Side-chain edits in a nanobody designed against a putative pterin-4-alpha-carbinolamine dehydratase

Target sequence: MTLERLDPDQIEACMKNLHQWQHAVSESCITKEWRFANFKTAIAMLVKVSELAEQHNHHPEMVSAYTTVRIKLWTHDVQGLSTKDFELAQAIDNLVAQVF

Starting nanobody sequence: EVQLQASGGGLVQPGGSLRLSCAASGIIVSKYVMSWYRQAPGKQREVVATINIDGSTNYQDSVEGRFTISRDMAKNTVYLQMNSLKPEDTAVYFCNAFNVFSVDEDYWGQGTQVTVSS

The predicted pose of the binder on its target:
Amino acid sequence: MTLERLDPDQIEACMKNLHQWQHAVSESCITKEWRFANFKTAIAMLVKVSELAEQHNHHPEMVSAYTTVRIKLWTHDVQGLSTKDFELAQAIDNLVAQVF
Amino acid sequence: EVQLQASGGGLVQPGGSLRLSCAASGIIVSKYVMSWYRQAPGKQREVVATINIDGSTNYQDSVEGRFTISRDMAKNTVYLQMNSLKPEDTAVYFCNAFNVFSVDEDYWGQGTQVTVSS
Repeated sequence: MTLERLDPDQIEACMKNLHQWQHAVSESCITKEWRFANFKTAIAMLVKVSELAEQHNHHPEMVSAYTTVRIKLWTHDVQGLSTKDFELAQAIDNLVAQVF
Repeated sequence: EVQLQASGGGLVQPGGSLRLSCAASGIIVSKYVMSWYRQAPGKQREVVATINIDGSTNYQDSVEGRFTISRDMAKNTVYLQMNSLKPEDTAVYFCNAFNVFSVDEDYWGQGTQVTVSS
């Protein structure tokens, strides 16, 4: 049993380990937005995030608008948030902080 | 043909040190974002240290202060000095060269095993 819906206290604790993610309670998801210096950098970030998504077997909603990237994470199977959402969010934060 | 040859892994006791090397051919390391990734058993691969084209460095929080990434232009080689090693650092370590402005230039070396016995 590796995938369960997180309760509000668990979500709050997990959010503390992230940088500038927002919990959209009404949508039961977490989101974050980045703005890059140019379009090519924004696309490169999406490419590297797609590699993380494949490794984690967990795939975000990704929106690219010129130099801005928005990522939305949630777990369909639990109709809310699971540890997979927070593990991937943390991996994305680490990747961007180091490479971008 | 681009090749990244990672070496320097081994078995070490907790608190010990290792230095990993990534010798590159077919590219010039100063023209790429060079990173060390690691993958522990049952875990996803994660970036732990990066040296950017301008020479600035960034680290995963869990290794900052213990690991140091550097490059030697004359030898076209990137290093990872790992000090104060812990059992949680046990993983296969991979060298990566990435071009932000040409995303198809994303090159990976063979892994080198680091084992920290507890």

The target is a putative pterin-4-alpha-carbinolamine dehydratase from Limnohabitans sp. 103DPR2. The site draws on two helical stretches, Lys40 to His56 and Asn94 to Val99, plus the terminal Phe100. Nothing here is measured: structures and effects on binding all come from a model. Numbering is sequential along each chain, with no antibody scheme. Every edit is made to the best nanobody so far, called the template.

Design 1 changes asparagine 58 to histidine, tyrosine 59 to asparagine and aspartate 106 to tryptophan. In CDR2, Asn58 hydrogen-bonds to the backbone of target Gln98, which Tyr59 grazes; in CDR3, Asp106 forms a salt bridge with target Lys48. With these edits in place, predicted engagement is far worse. No reliable pose emerges, and no single edit can be blamed.

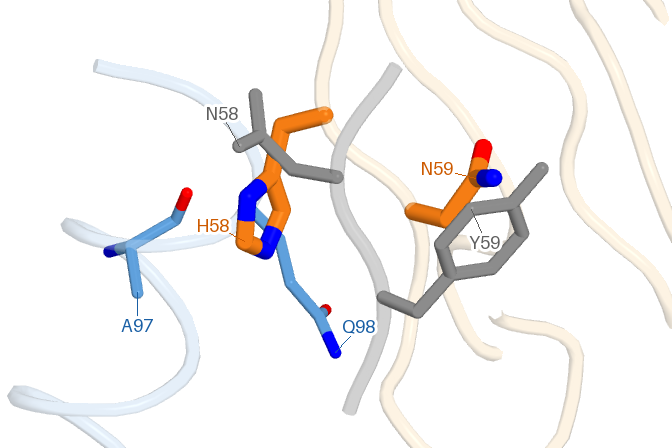
Asparagine 58 to histidine and tyrosine 59 to asparagine near target Ala97 and Gln98, with old side chains gray, new ones orange and target residues blue. Each close-up shows one of several predicted models, with close polar atoms joined by dashes; the text counts only contacts that most of the models share.

Design 2 changes CDR3 phenylalanine 101, which lies against target Lys40, to tyrosine. When this edit enters the template, modelled binding holds about steady, and Phe101 stays. Tyr101 only skims target Asn38, Lys40 and Thr41, suggesting a tolerant edge position.

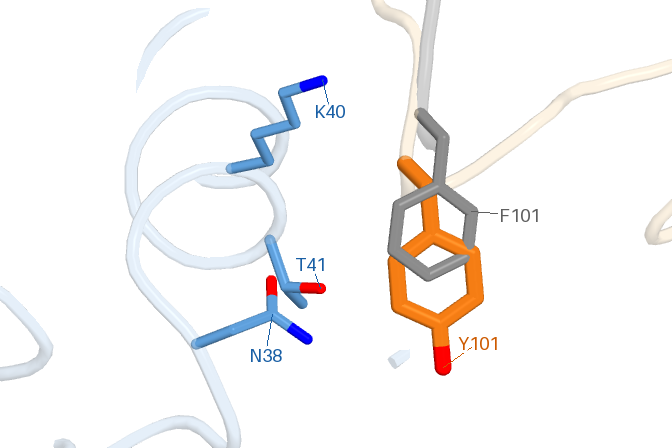
Phenylalanine 101 to tyrosine beside target Asn38, Lys40 and Thr41.

Design 3 changes CDR3 phenylalanine 98, seated against target Ala44, Lys48 and Phe100, to leucine. The edit seems to hurt predicted binding severely. The complex cannot be placed confidently; leucine may be a poor substitute for a flat ring here.

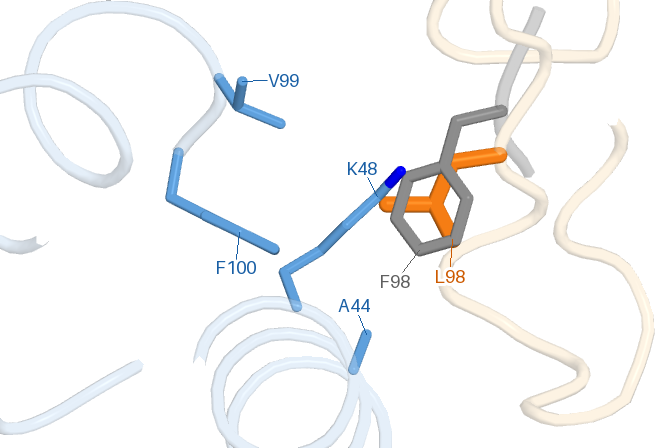
Phenylalanine 98 to leucine among target Ala44, Lys48, Val99 and Phe100.

Design 4 changes CDR2 threonine 50, which touches and hydrogen-bonds to target Gln98, to isoleucine. With isoleucine in place, computed engagement is far worse. The pose is uncertain, but losing the hydroxyl and adding bulk plausibly disrupt the fit around that glutamine.

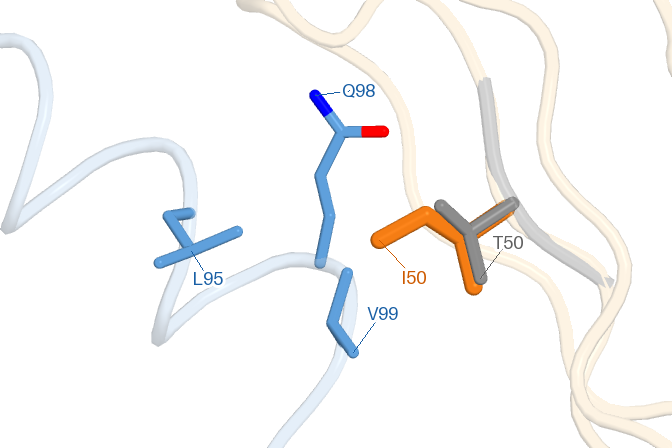
Threonine 50 to isoleucine, overlaid on the template's pose, with target Leu95, Gln98 and Val99.

Design 5 changes CDR2 asparagine 52, in faint contact with target Gln98 and Val99, to arginine. When arginine is introduced, predicted binding improves, and this design becomes the template. Arg52 hydrogen-bonds to the backbone of target Ala97 and Gln98, while binder Asn58 loses its hydrogen bond. The longer side chain probably reaches carbonyls exposed at the helix end, which suit a positive charge.

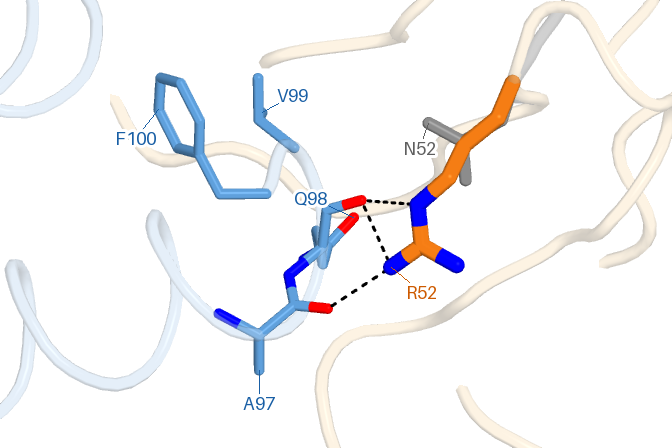
Asparagine 52 to arginine beside target Ala97 through Phe100.

Design 6 changes arginine 52, the donor of those backbone bonds, to tyrosine. In the model, this appears to hurt binding badly. No dependable pose results; a neutral ring presumably cannot reproduce arginine's hydrogen bonding.

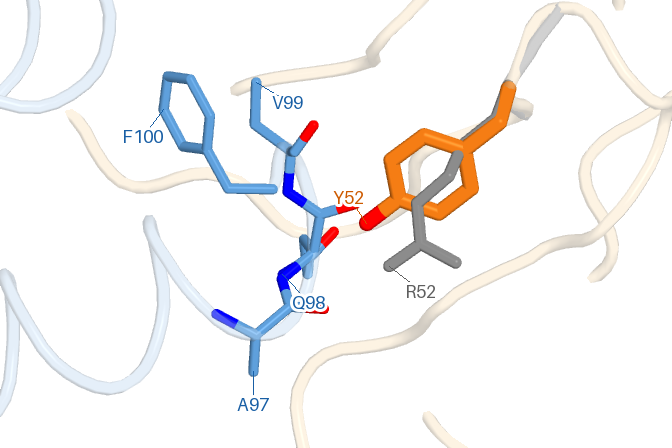
Arginine 52 to tyrosine, overlaid on the template's pose, with target Ala97 through Phe100.

Design 7 changes arginine 52 to asparagine, tyrosine 59 to glycine and CDR3 asparagine 96 to tyrosine. Arg52 bonds to the target backbone, while Tyr59 and Asn96 brush target Gln98 and Lys48, respectively. With all three in place, expected engagement is far worse. The pose is unresolved. Undoing the arginine gain likely contributes, though the effects cannot be separated.

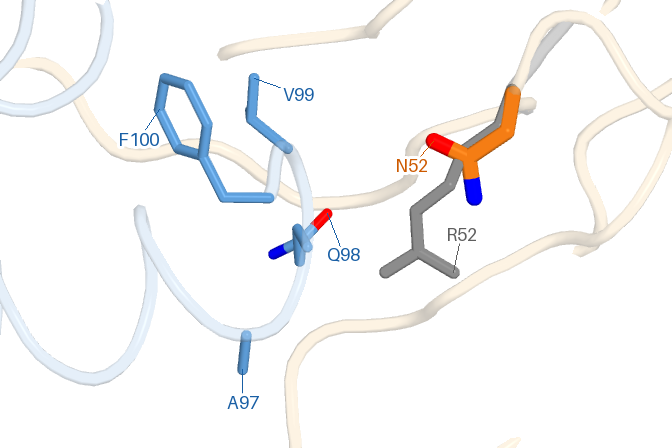
Arginine 52 to asparagine, overlaid on the template's pose, with target Ala97 through Phe100.

Design 8 changes asparagine 58, still resting on target Gln98, to aspartate. When aspartate is introduced, computed binding is about level, and the template is unchanged. Asp58 keeps the same contact, consistent with its similar shape.

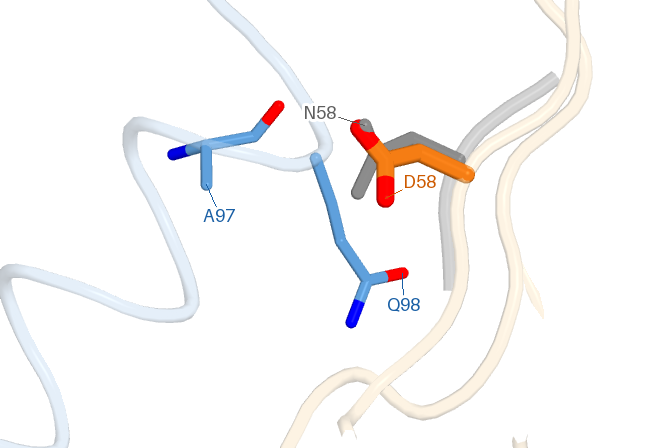
Asparagine 58 to aspartate near target Ala97 and Gln98.

Design 9 changes isoleucine 53 to threonine, valine 100 to isoleucine and phenylalanine 101 to glutamate. Ile53 in CDR2 has no stable contact, Val100 in CDR3 meets target Phe100, and Phe101 meets target Lys40. The combination seems to help predicted binding, and all three edits enter the template. Ile100 covers target Thr41, Ala44 and Phe100, Glu101 grazes target Lys40, and Thr53 stays clear. Binder Asn96 gains a hydrogen bond to target Lys48. Fuller hydrophobic packing is a plausible cause, but no edit is isolated.

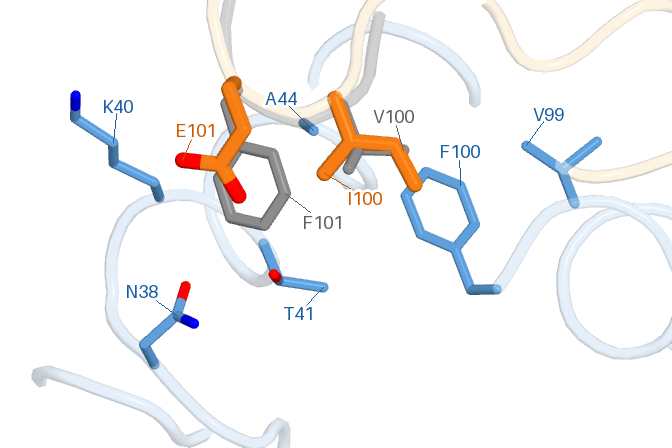
Valine 100 to isoleucine and phenylalanine 101 to glutamate near target Lys40, Thr41, Ala44 and Phe100.

Design 10 changes CDR1 serine 35, which just reaches target Val99, to aspartate. With aspartate in place, modelled engagement is far worse. The light contact persists, but binder Val33 leaves target Val99, and binder Val47 loses its backbone bond to target Asn94 and its packing against target Leu95. A charge beside this nonpolar surface may unsettle the neighboring contacts.

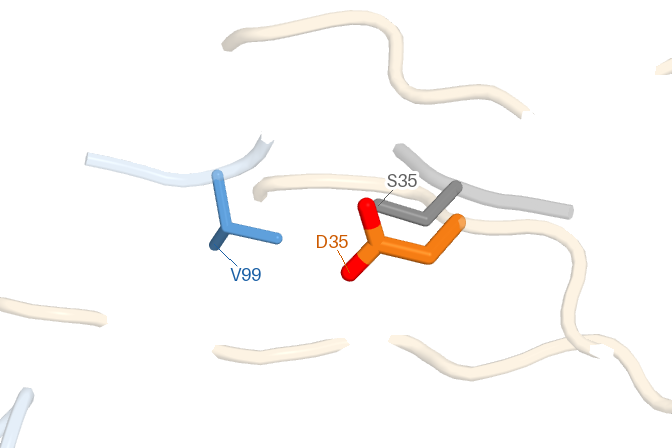
Serine 35 to aspartate beside target Val99.

Design 11 changes asparagine 58, a neighbor of target Gln98, to lysine. When lysine is introduced, predicted binding improves, and the edit is carried forward. Lys58 lies against the same glutamine, so the contacts do not explain the gain.

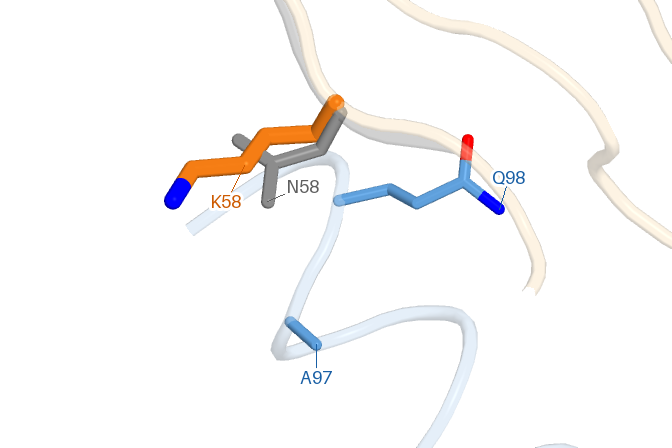
Asparagine 58 to lysine near target Ala97 and Gln98.

Design 12 changes tyrosine 59 to isoleucine, phenylalanine 98 to tryptophan and CDR3 valine 103 to alanine. Tyr59 skims target Gln98, Phe98 contacts target Ala44, Lys48 and Phe100, and Val103 covers target Ala44 and Val47. The set appears to hurt computed binding greatly. Ile59 and Trp98 keep the old contacts, the latter adding target Val99, but Ala103 has no steady partner and binder Asn96 loses its hydrogen bond. Crowding by the larger ring or loss of the valine's packing could be responsible.

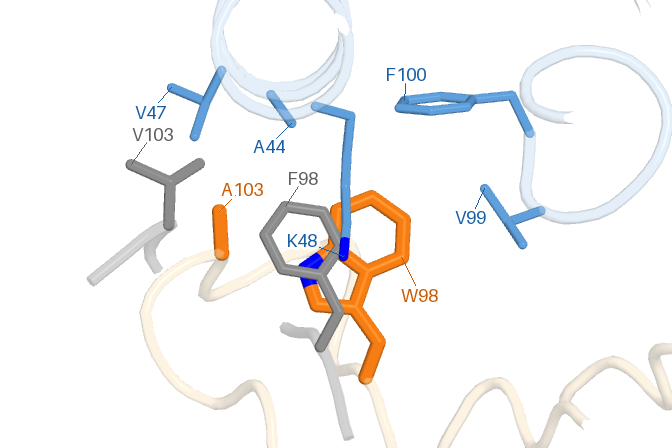
Phenylalanine 98 to tryptophan and valine 103 to alanine among target Ala44, Val47, Lys48, Val99 and Phe100.

Design 13 changes arginine 52 to proline, tyrosine 59 to tryptophan and isoleucine 100 to leucine. Arg52 bonds to target Ala97 and Gln98, Tyr59 brushes the latter, and Ile100 spans target Thr41, Ala44 and Phe100. With these edits in place, predicted engagement is worse. Pro52 makes no lasting contact, Trp59 remains marginal, and Leu100 retains only target Phe100. Lost bonds and reduced packing may both matter.

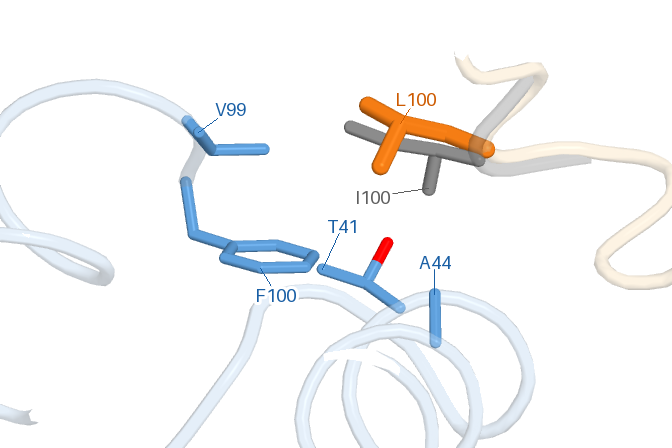
Isoleucine 100 to leucine near target Thr41, Ala44, Val99 and Phe100.

Design 14 changes phenylalanine 98 to glycine, removing the ring that meets target Ala44, Lys48 and Phe100. When glycine is introduced, modelled binding declines. Gly98 has no steady contact, and binder Thr50 and Asn96 each lose a hydrogen bond. New contacts from binder Ile100 to target Thr41 and Val99 may partly compensate. The drop is smaller than with leucine, although the templates differ.

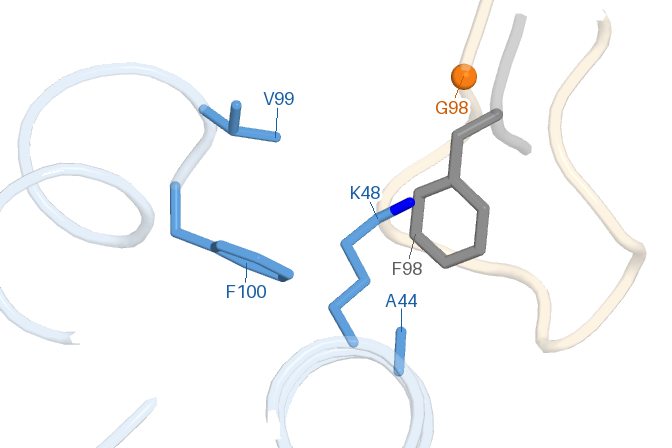
Phenylalanine 98 to glycine among target Ala44, Lys48, Val99 and Phe100.

Design 15 changes serine 35 to alanine, arginine 52 to lysine and aspartate 106 to serine. Ser35 grazes target Val99, Arg52 bonds to the target's helix end, and Asp106 pairs with target Lys48. Together the edits seem to hurt predicted binding severely. Ala35 loses contact, Lys52 rests on target Val99 without the backbone bonds, and Ser106 hydrogen-bonds to target Lys48 and Glu51. These new contacts may fail to offset the lost arginine bonds and salt bridge, but individual effects are unknown.

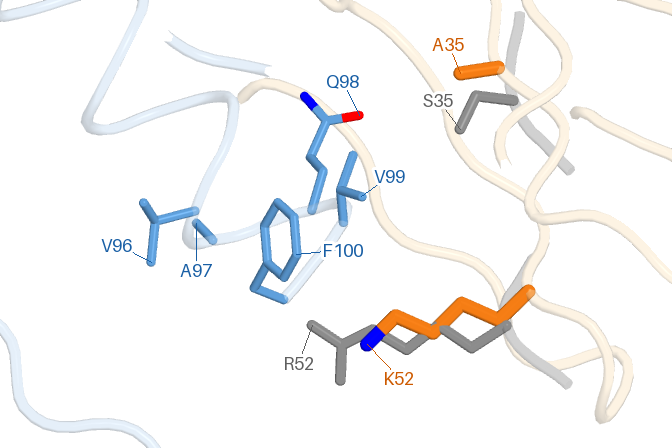
Arginine 52 to lysine and serine 35 to alanine beside target Val96 through Phe100.

Design 16 changes aspartate 106, paired with target Lys48 but close to the like-charged target Glu51, to arginine. With arginine in place, computed engagement is worse. Arg106 forms a salt bridge with target Glu51 and leans on target Val47. Pairing with the lysine is probably worth more, and arginine may also repel it.

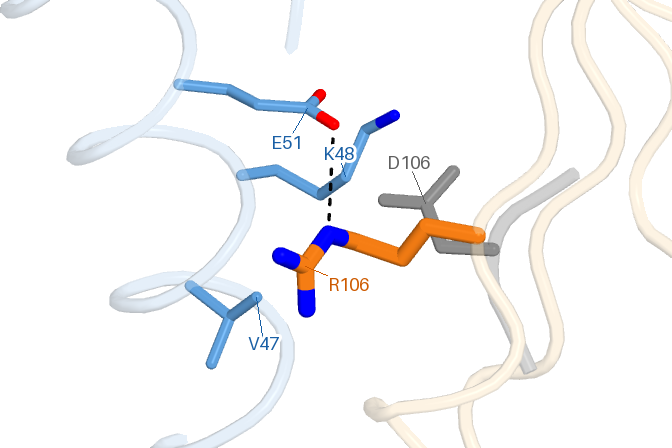
Aspartate 106 to arginine near target Val47, Lys48 and Glu51.

The best overall is design 11, which carries Arg52, Thr53, Lys58, Ile100 and Glu101. It is predicted to bind far better than the starting nanobody, and its interface is modelled with confidence.

Final sequence: EVQLQASGGGLVQPGGSLRLSCAASGIIVSKYVMSWYRQAPGKQREVVATIRTDGSTKYQDSVEGRFTISRDMAKNTVYLQMNSLKPEDTAVYFCNAFNIESVDEDYWGQGTQVTVSS

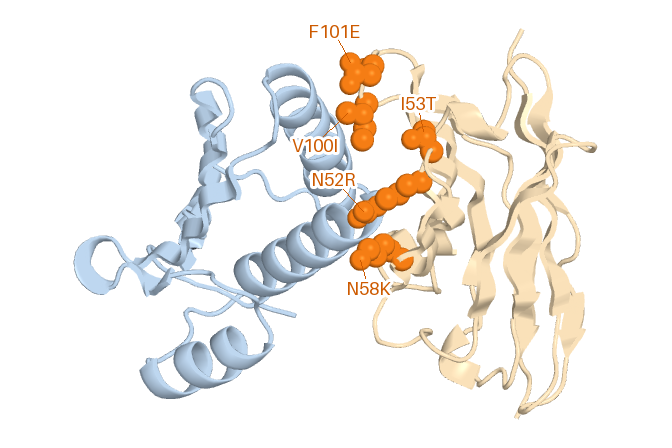
The whole final complex, with the target pale blue, the binder pale orange and side chains that differ from the start as orange spheres.

The predictions favor a binder that surrounds target Gln98 and its helix end with hydrogen bonds. On the binder, that means the backbone of framework Val47 and Ala49, a small hydroxyl side chain at 50 and arginine at 52, with lysine preferred at 58. Along the target's other helical stretch and its Phe100, they favor phenylalanine at binder position 98 and, less certainly, branched hydrophobic residues at 100 and 103. Binder Asp106 and Asn96 supply an acid and an amide for target Lys48, while binder position 101 appears permissive. The predictions argue against isoleucine at 50, tyrosine at 52, an acid at 35, removing the ring at 98 and reversing the charge at 106.